# Binder substitutions against a bacterial DapH/DapD/GlmU-related protein

The target was a DapH/DapD/GlmU-related protein from bacteria, or possibly one domain of it. The site was its N-terminal stretch, which is mostly strand and mixes hydrophobic side chains with arginines.

Target sequence: MYAPRLRQITIGNNTLLGPNVSMYSANHSLDAAERIAGALIPEPITIGNRVWIGGGSTILSGVTIGDDTVIGAGSVVTHDIPSGVVAAGNPCRVLRKITDKDKVGFPV

Starting minibinder, 66 residues: SREEEAFIREMIRQLREMGISERDIAEIVRQVRAHLDRYGLGGPPFAVKTGNVLMIVDSREDPAAQ

Predicted starting complex, target first:
Amino acid sequence: MYAPRLRQITIGNNTLLGPNVSMYSANHSLDAAERIAGALIPEPITIGNRVWIGGGSTILSGVTIGDDTVIGAGSVVTHDIPSGVVAAGNPCRVLRKITDKDKVGFPV
Amino acid sequence: SREEEAFIREMIRQLREMGISERDIAEIVRQVRAHLDRYGLGGPPFAVKTGNVLMIVDSREDPAAQ
């Protein structure tokens, strides 16, 4: 029997993905019996606008990354990341907010 | 085919449940129909895109549904 199994990934406008960014759109149950029965849990990924995801990063299922956020290269994003921050690591953690002090004076 | 049309109807129902707009649903359906016309059901998952939404469509049999 063919029934659709759908997995959604939304990537906002002006968002930059470095090379080799991986995104997982579904998960398995932590319960072994459910995994053996073939349970697949679709958990959408939502990446906001003007996000920069450093190369080599992995985004797990169900994660929302807020607008204007920067994810450091090689990060593993296991939970939602708020807007307007720098976050990095495995597991990815918020390091600080992005502020006007981060500007380098490029004309906009 | 009847199987493909049933697949499409259920896909539309799921897309509505997910809150996908009717315009985006129509475009997703067009791309999926084109894929199914060429490759049929049961192949590897494939992606369709409309605007900034990427939808991964898996038409393989669901073991839990058997």

All structures and outcomes described here were computed, and none was measured in an experiment.

In the starting design, the binder's second strand ran alongside the target, with N52, L54, I56 and D58 making backbone hydrogen bonds to target I11, I9, R7 and R5, respectively. The binder's first helix covered target Y2, A3, P4, L6 and Q8. Each step altered the best design so far, the incumbent, and was compared with it.

## Step 1: L15I and D62G

Binder L15, in the first helix, packed against target L6, and D62, in the tail loop, formed a salt bridge with target R5. With isoleucine and glycine in their places, predicted binding was weaker, and no reliable pose emerged. Isoleucine's branching may have fitted the helix poorly, while glycine removed a favorable charge, but the two effects could not be separated.

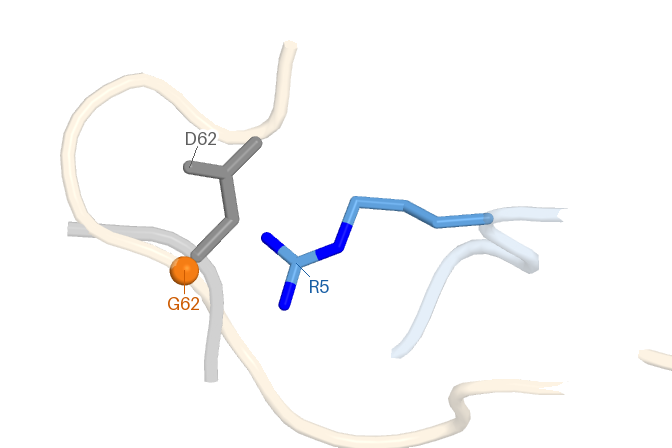
D62G near target R5, with the old side chain gray, the new one orange and target residues blue, as in all close-ups. In every panel, a dashed line is a polar contact in that particular model; the text goes by what most predictions agree on, which may be fewer bonds.

## Step 2: Y39H and A64R

Binder Y39, in the second helix, had no consistent target contact, and A64 in the tail only grazed target A37. Substituting both left predicted binding about the same, so the starting design remained the incumbent. H39 made no steady contact either. R64 reached target A37, G38 and A39, but this peripheral packing brought no evident benefit.

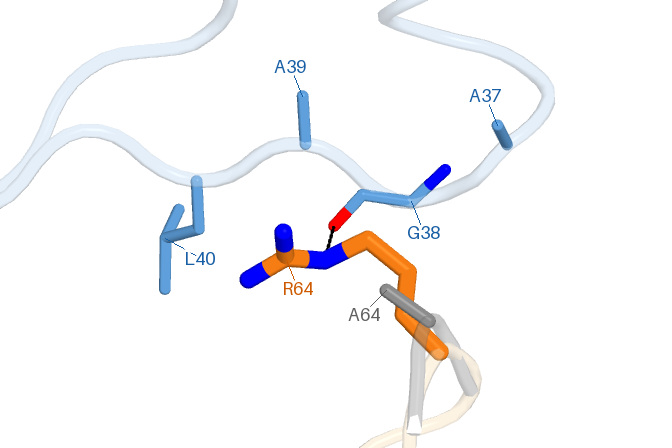
A64R beside target A37, G38, A39 and L40.

## Step 3: N52F and V53H

At the entrance to the binder's pairing strand, N52 hydrogen-bonded through its backbone to target I11 and packed on it, while V53 lay against target Q8. The variant was a poorer predicted binder and could not be placed with confidence. Two bulky rings may have crowded this end of the pairing, and histidine favors strands less than valine does.

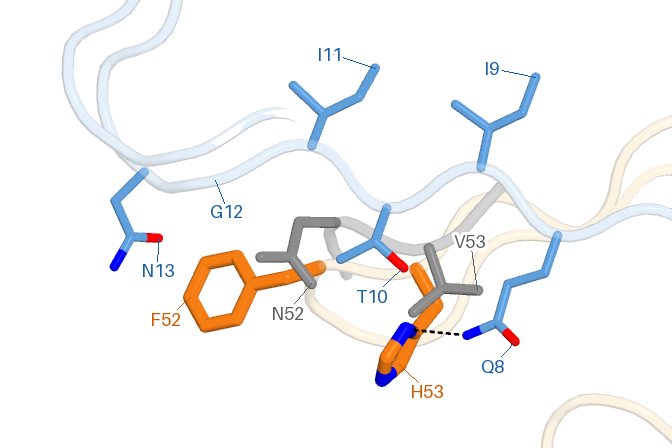
N52F and V53H alongside target Q8 through N13.

## Step 4: Q14F and E61Q

Binder Q14, in the first helix, hydrogen-bonded to the backbone of target P4. E61, at the end of the pairing strand, bonded to the backbone of target M1 and packed on target Y2. The predicted effect of replacing both was strongly negative, with no dependable pose. Phenylalanine cannot supply glutamine's side-chain hydrogen bond, a plausible cause, although E61Q may have contributed.

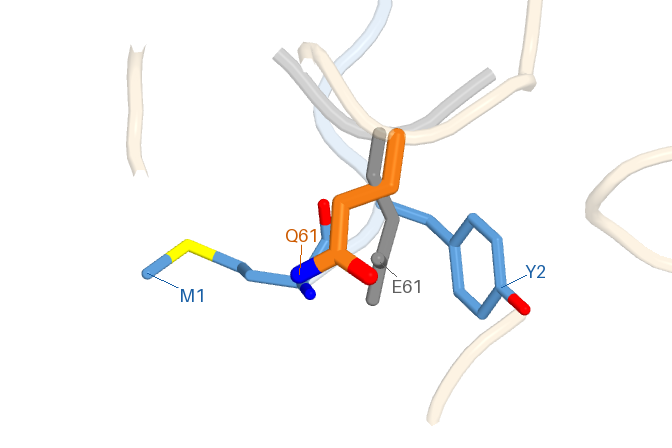
E61Q near target M1 and Y2, with the variant overlaid on the earlier design's pose.

## Step 5: M55A and A65N

Binder M55 extended from the pairing strand onto target L6 and Q8, whereas A65 in the tail had no steady contact. This pair of substitutions was predicted to bind more weakly, and its position on the target was uncertain. The likelier cause was M55A, since a methyl group cannot fill the space that methionine occupied beside target L6.

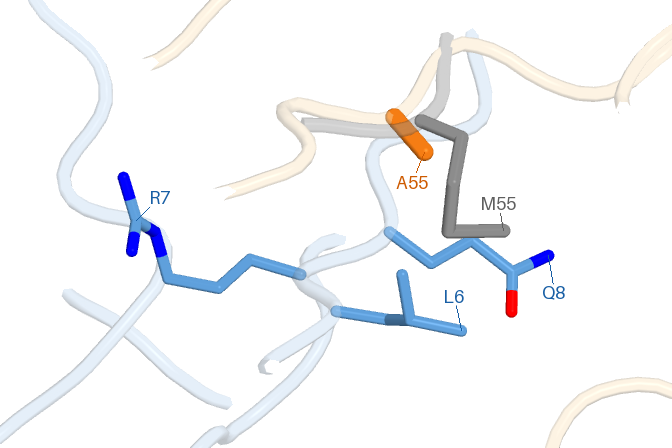
M55A near target L6, R7 and Q8, with the variant overlaid on the earlier design's pose.

## Step 6: E3F and R60V

Binder E3, early in the first helix, packed on target Y2. R60, in the pairing strand, held its positive charge close to that of target R5. The double substitution was expected to be a stronger binder and became the incumbent.

V60 packed on target A3 and R5 and made a backbone hydrogen bond to that alanine, while F3 only brushed target M1. Binder S59 now met target Y2, and D62 gained a backbone bond to target M1. In exchange, D62 lost its packing and salt bridge with target R5, and E61 its bond to target M1. Removing the repulsion probably let the strands pair further, though this step alone could not apportion the credit.

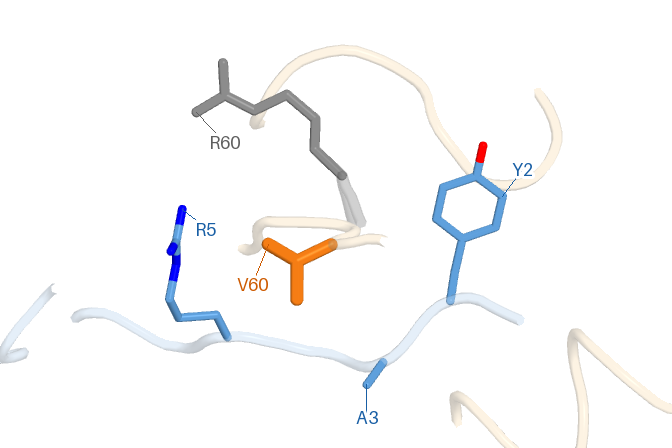
R60V beside target Y2, A3 and R5.

## Step 7: L54F

Binder L54, in the pairing strand, made a backbone hydrogen bond to target I9 and packed against its side chain. With phenylalanine there, predicted binding was stronger, and L54F was carried forward. F54 kept both contacts and also reached target I11, suggesting that the broader ring covered the neighboring isoleucines better. Elsewhere, binder I56 gained packing on target I9, and F3 settled onto target M1.

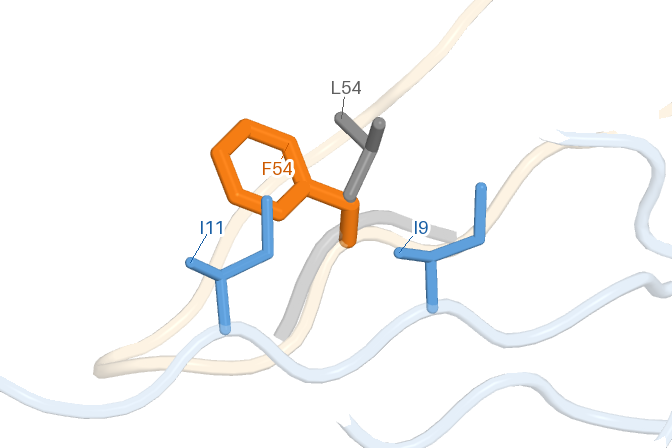
L54F against target I9 and I11.

## Step 8: V60R

Binder V60 packed on target A3 and R5 and was backbone-bonded to the former. Restoring the original arginine gave a poorer predicted binder. Those contacts disappeared, and like charges were again close together. Binder S59, F3 and I56 also lost packing, although D62 regained its salt bridge with target R5 and Q14 touched target L6. This single substitution showed that position 60 mattered in itself, probably through charge repulsion and valine's greater preference for strands.

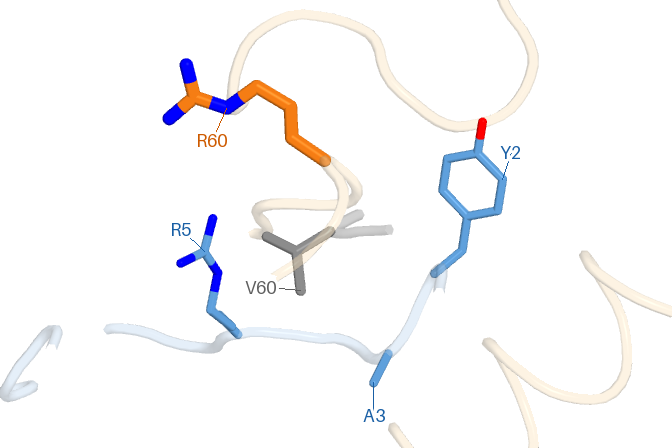
V60R beside target Y2, A3 and R5.

## Step 9: F7V and Q66L

Binder F7, in the first helix, lay across target Y2, A3 and P4, while the terminal Q66 hardly reached target M1. The variant was predicted to bind far more weakly, and no convincing complex was obtained. Valine is too short to cover the same surface and is less suited to helices, making F7V the more probable cause.

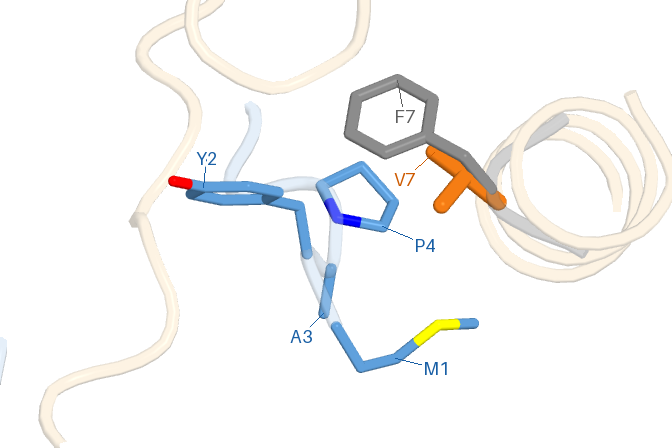
F7V near target M1 through P4, with the variant overlaid on the earlier design's pose.

## Step 10: N52D and D62N

These substitutions sat at opposite ends of the pairing. In the incumbent, binder N52 hydrogen-bonded to target N13 as well as pairing with and packing on target I11, and D62 paired with target M1. The predicted effect was negative. Both backbone bonds survived, but D52 lost the packing and the bond to target N13, and binder I56 left target I9. Aspartate lacks asparagine's side-chain hydrogen-bond donor, which may have mattered, though D62N also removed a charge.

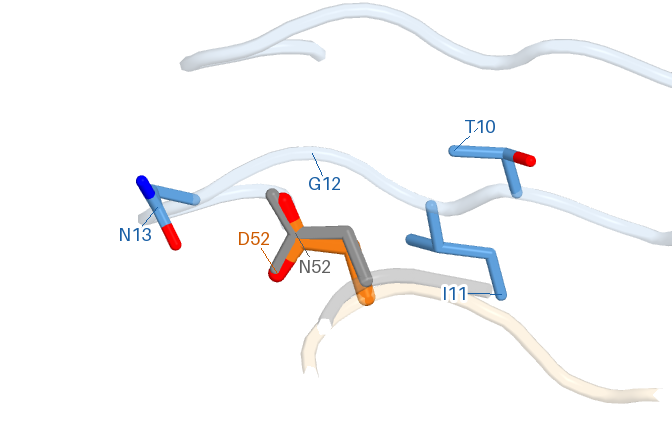
N52D beside target T10, I11, G12 and N13.

## Step 11: E10Y and I56V

Binder E10 packed on target P4 from the first helix. I56, midway along the pairing strand, was backbone-bonded to target R7 and packed on target R7 and I9. Replacing them was expected to give a much weaker binder, for which no trustworthy pose was found. Tyrosine may have crowded the proline, or the shorter valine may have left the strand poorly packed.

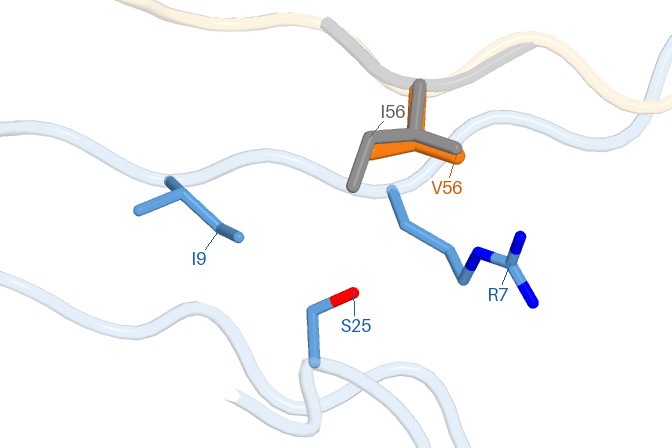
I56V near target R7, I9 and S25.

## Step 12: N52H and A65Y

Binder N52 still contacted target I11 and N13, and A65 in the tail now rested on target M1. Predicted binding was weaker with histidine and tyrosine at these positions. H52 kept the hydrogen bonds to both target residues but lost the packing on target I11. Y65 touched target A3 instead of M1, and binder I56 lost target I9. These modest shifts did not clearly explain the decline.

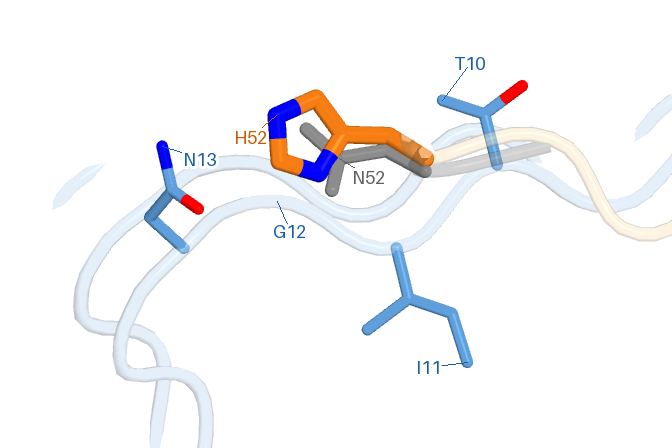
N52H beside target T10, I11, G12 and N13.

## Step 13: I20F and D58E

Binder I20, in the loop after the first helix, made only glancing contact with target Q8. D58 paired with the backbone of target R5, packed on it, and formed salt bridges with target R5 and R7. The variant was predicted to bind more tightly and replaced the incumbent.

F20 packed against target Q8, and E58 kept all of aspartate's contacts. The larger ring may have filled a gap, or glutamate's extra reach may have suited the arginines, but neither substitution was tested alone. The gain came despite binder N52 losing its packing on target I11, and F54 and I56 losing theirs on target I9.

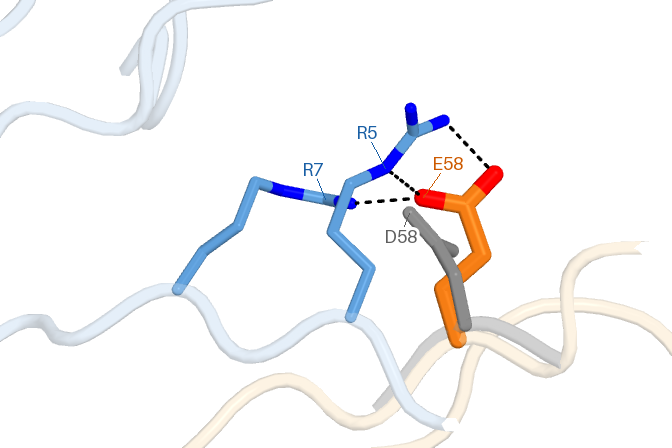
D58E with target R5 and R7.

## Step 14: A65L

Binder A65 packed on target M1 from the tail. Leucine made no appreciable difference to predicted binding and was not kept. It touched target A3 as well as M1, but extra hydrophobic contact from a presumably mobile tail seemed to count for little.

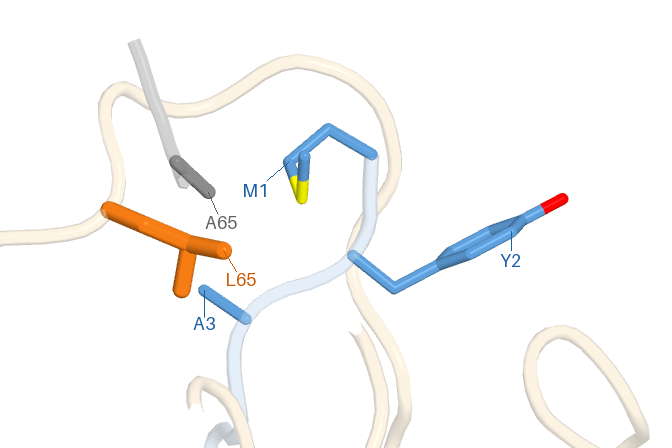
A65L beside target M1, Y2 and A3.

## Step 15: F3E and F54L

Binder F3 packed on target M1, and F54 packed on target I11 while pairing with target I9. Returning both to their starting residues had a negative predicted effect. E3 hydrogen-bonded to the backbone of target Y2, and L54 kept the pairing but packed on target I9 instead of I11. This agreed with the advantage of F54 in step 7 and left the value of F3 unresolved.

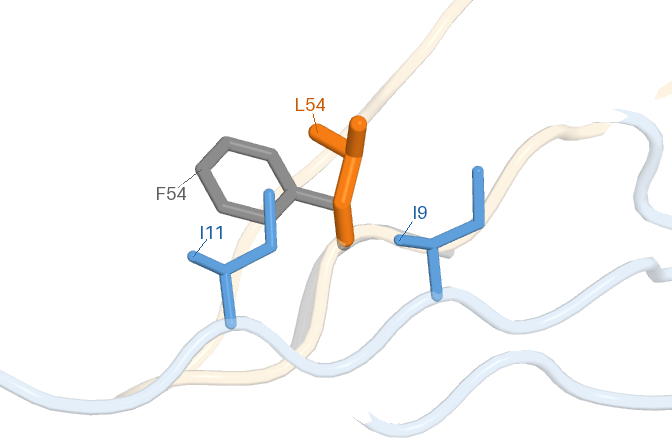
F54L against target I9 and I11.

## Step 16: E61A and A65N

Binder E61 packed on target Y2, and A65 on target M1. With both substituted, predicted binding was essentially unchanged, and the incumbent stood. A61 only skimmed target M1 and Y2, and N65 had no lasting contact, so neither original side chain appeared essential. That pointed toward Q14F in step 4 and M55A in step 5, although the surrounding design had since changed.

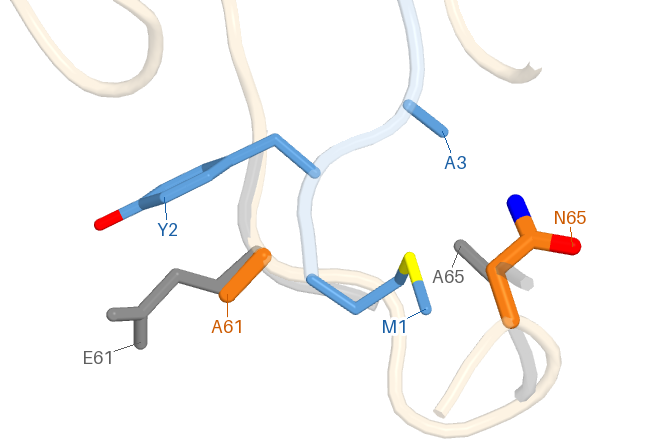
E61A and A65N near target M1, Y2 and A3.

## Step 17: F7K

Binder F7 still spanned target Y2, A3 and P4. Lysine there produced a far poorer predicted binder, with no well-defined pose. A flexible, charged chain probably could not replace a flat, nonpolar ring against tyrosine and proline. Here the loss belonged to position 7 alone, supporting the same reading of step 9.

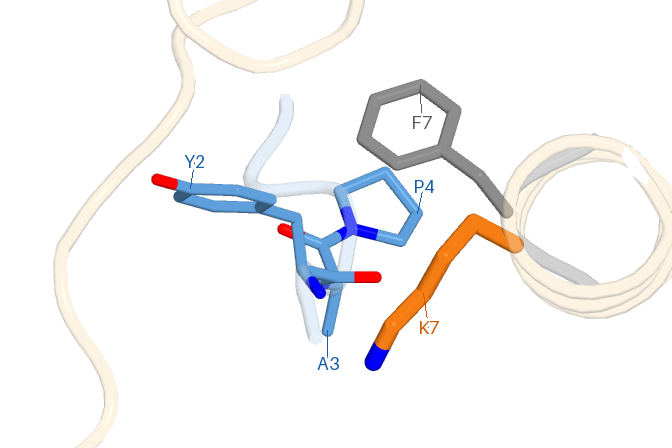
F7K near target Y2, A3 and P4, with the variant overlaid on the earlier design's pose.

## The final design

The best design overall came from step 13 and carried E3F, I20F, L54F, D58E and R60V. Its predicted binding was much stronger than that of the starting design, and its interface was modelled with confidence.

Final sequence: SRFEEAFIREMIRQLREMGFSERDIAEIVRQVRAHLDRYGLGGPPFAVKTGNVFMIVESVEDPAAQ

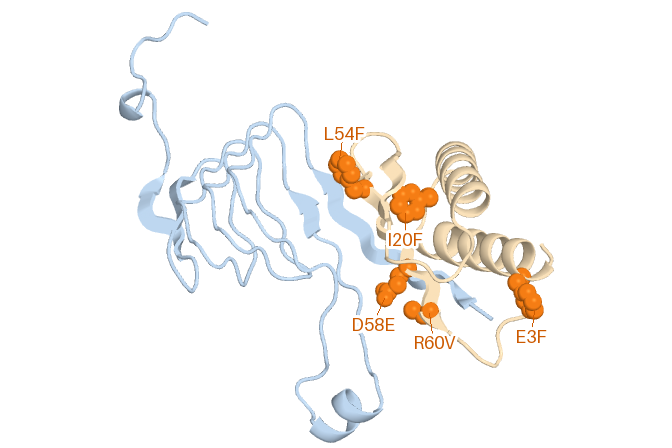
The whole final complex, with the target pale blue, the binder pale orange and side chains that differ from the start as orange spheres.

## What this target wants from a binder

The predictions favored a long strand pairing, with binder positions 52, 54, 56, 58, 60 and 62 bonded to the target backbone from I11 back to M1. Single substitutions gave the firmest side-chain preferences: phenylalanine at binder position 7 over target Y2, A3 and P4, phenylalanine rather than leucine at 54 near target I11, and valine rather than arginine at 60 beside target R5.

Evidence from paired substitutions was less certain. It favored hydrophobic L15 and M55 around target L6, the hydrogen bond from binder Q14 to target P4, and asparagine at binder position 52. Binder E10, V53 and I56 also seemed worth keeping. Both acids tried at binder position 58 bridged target R5 and R7, and the better predicted combination was glutamate there with F20 against target Q8.

The predictions argued against a positive charge beside target R5, a small or charged residue at binder position 7, and probably any thinning of the packing around target L6. Added contacts from binder positions 64 and 65 brought no predicted gain.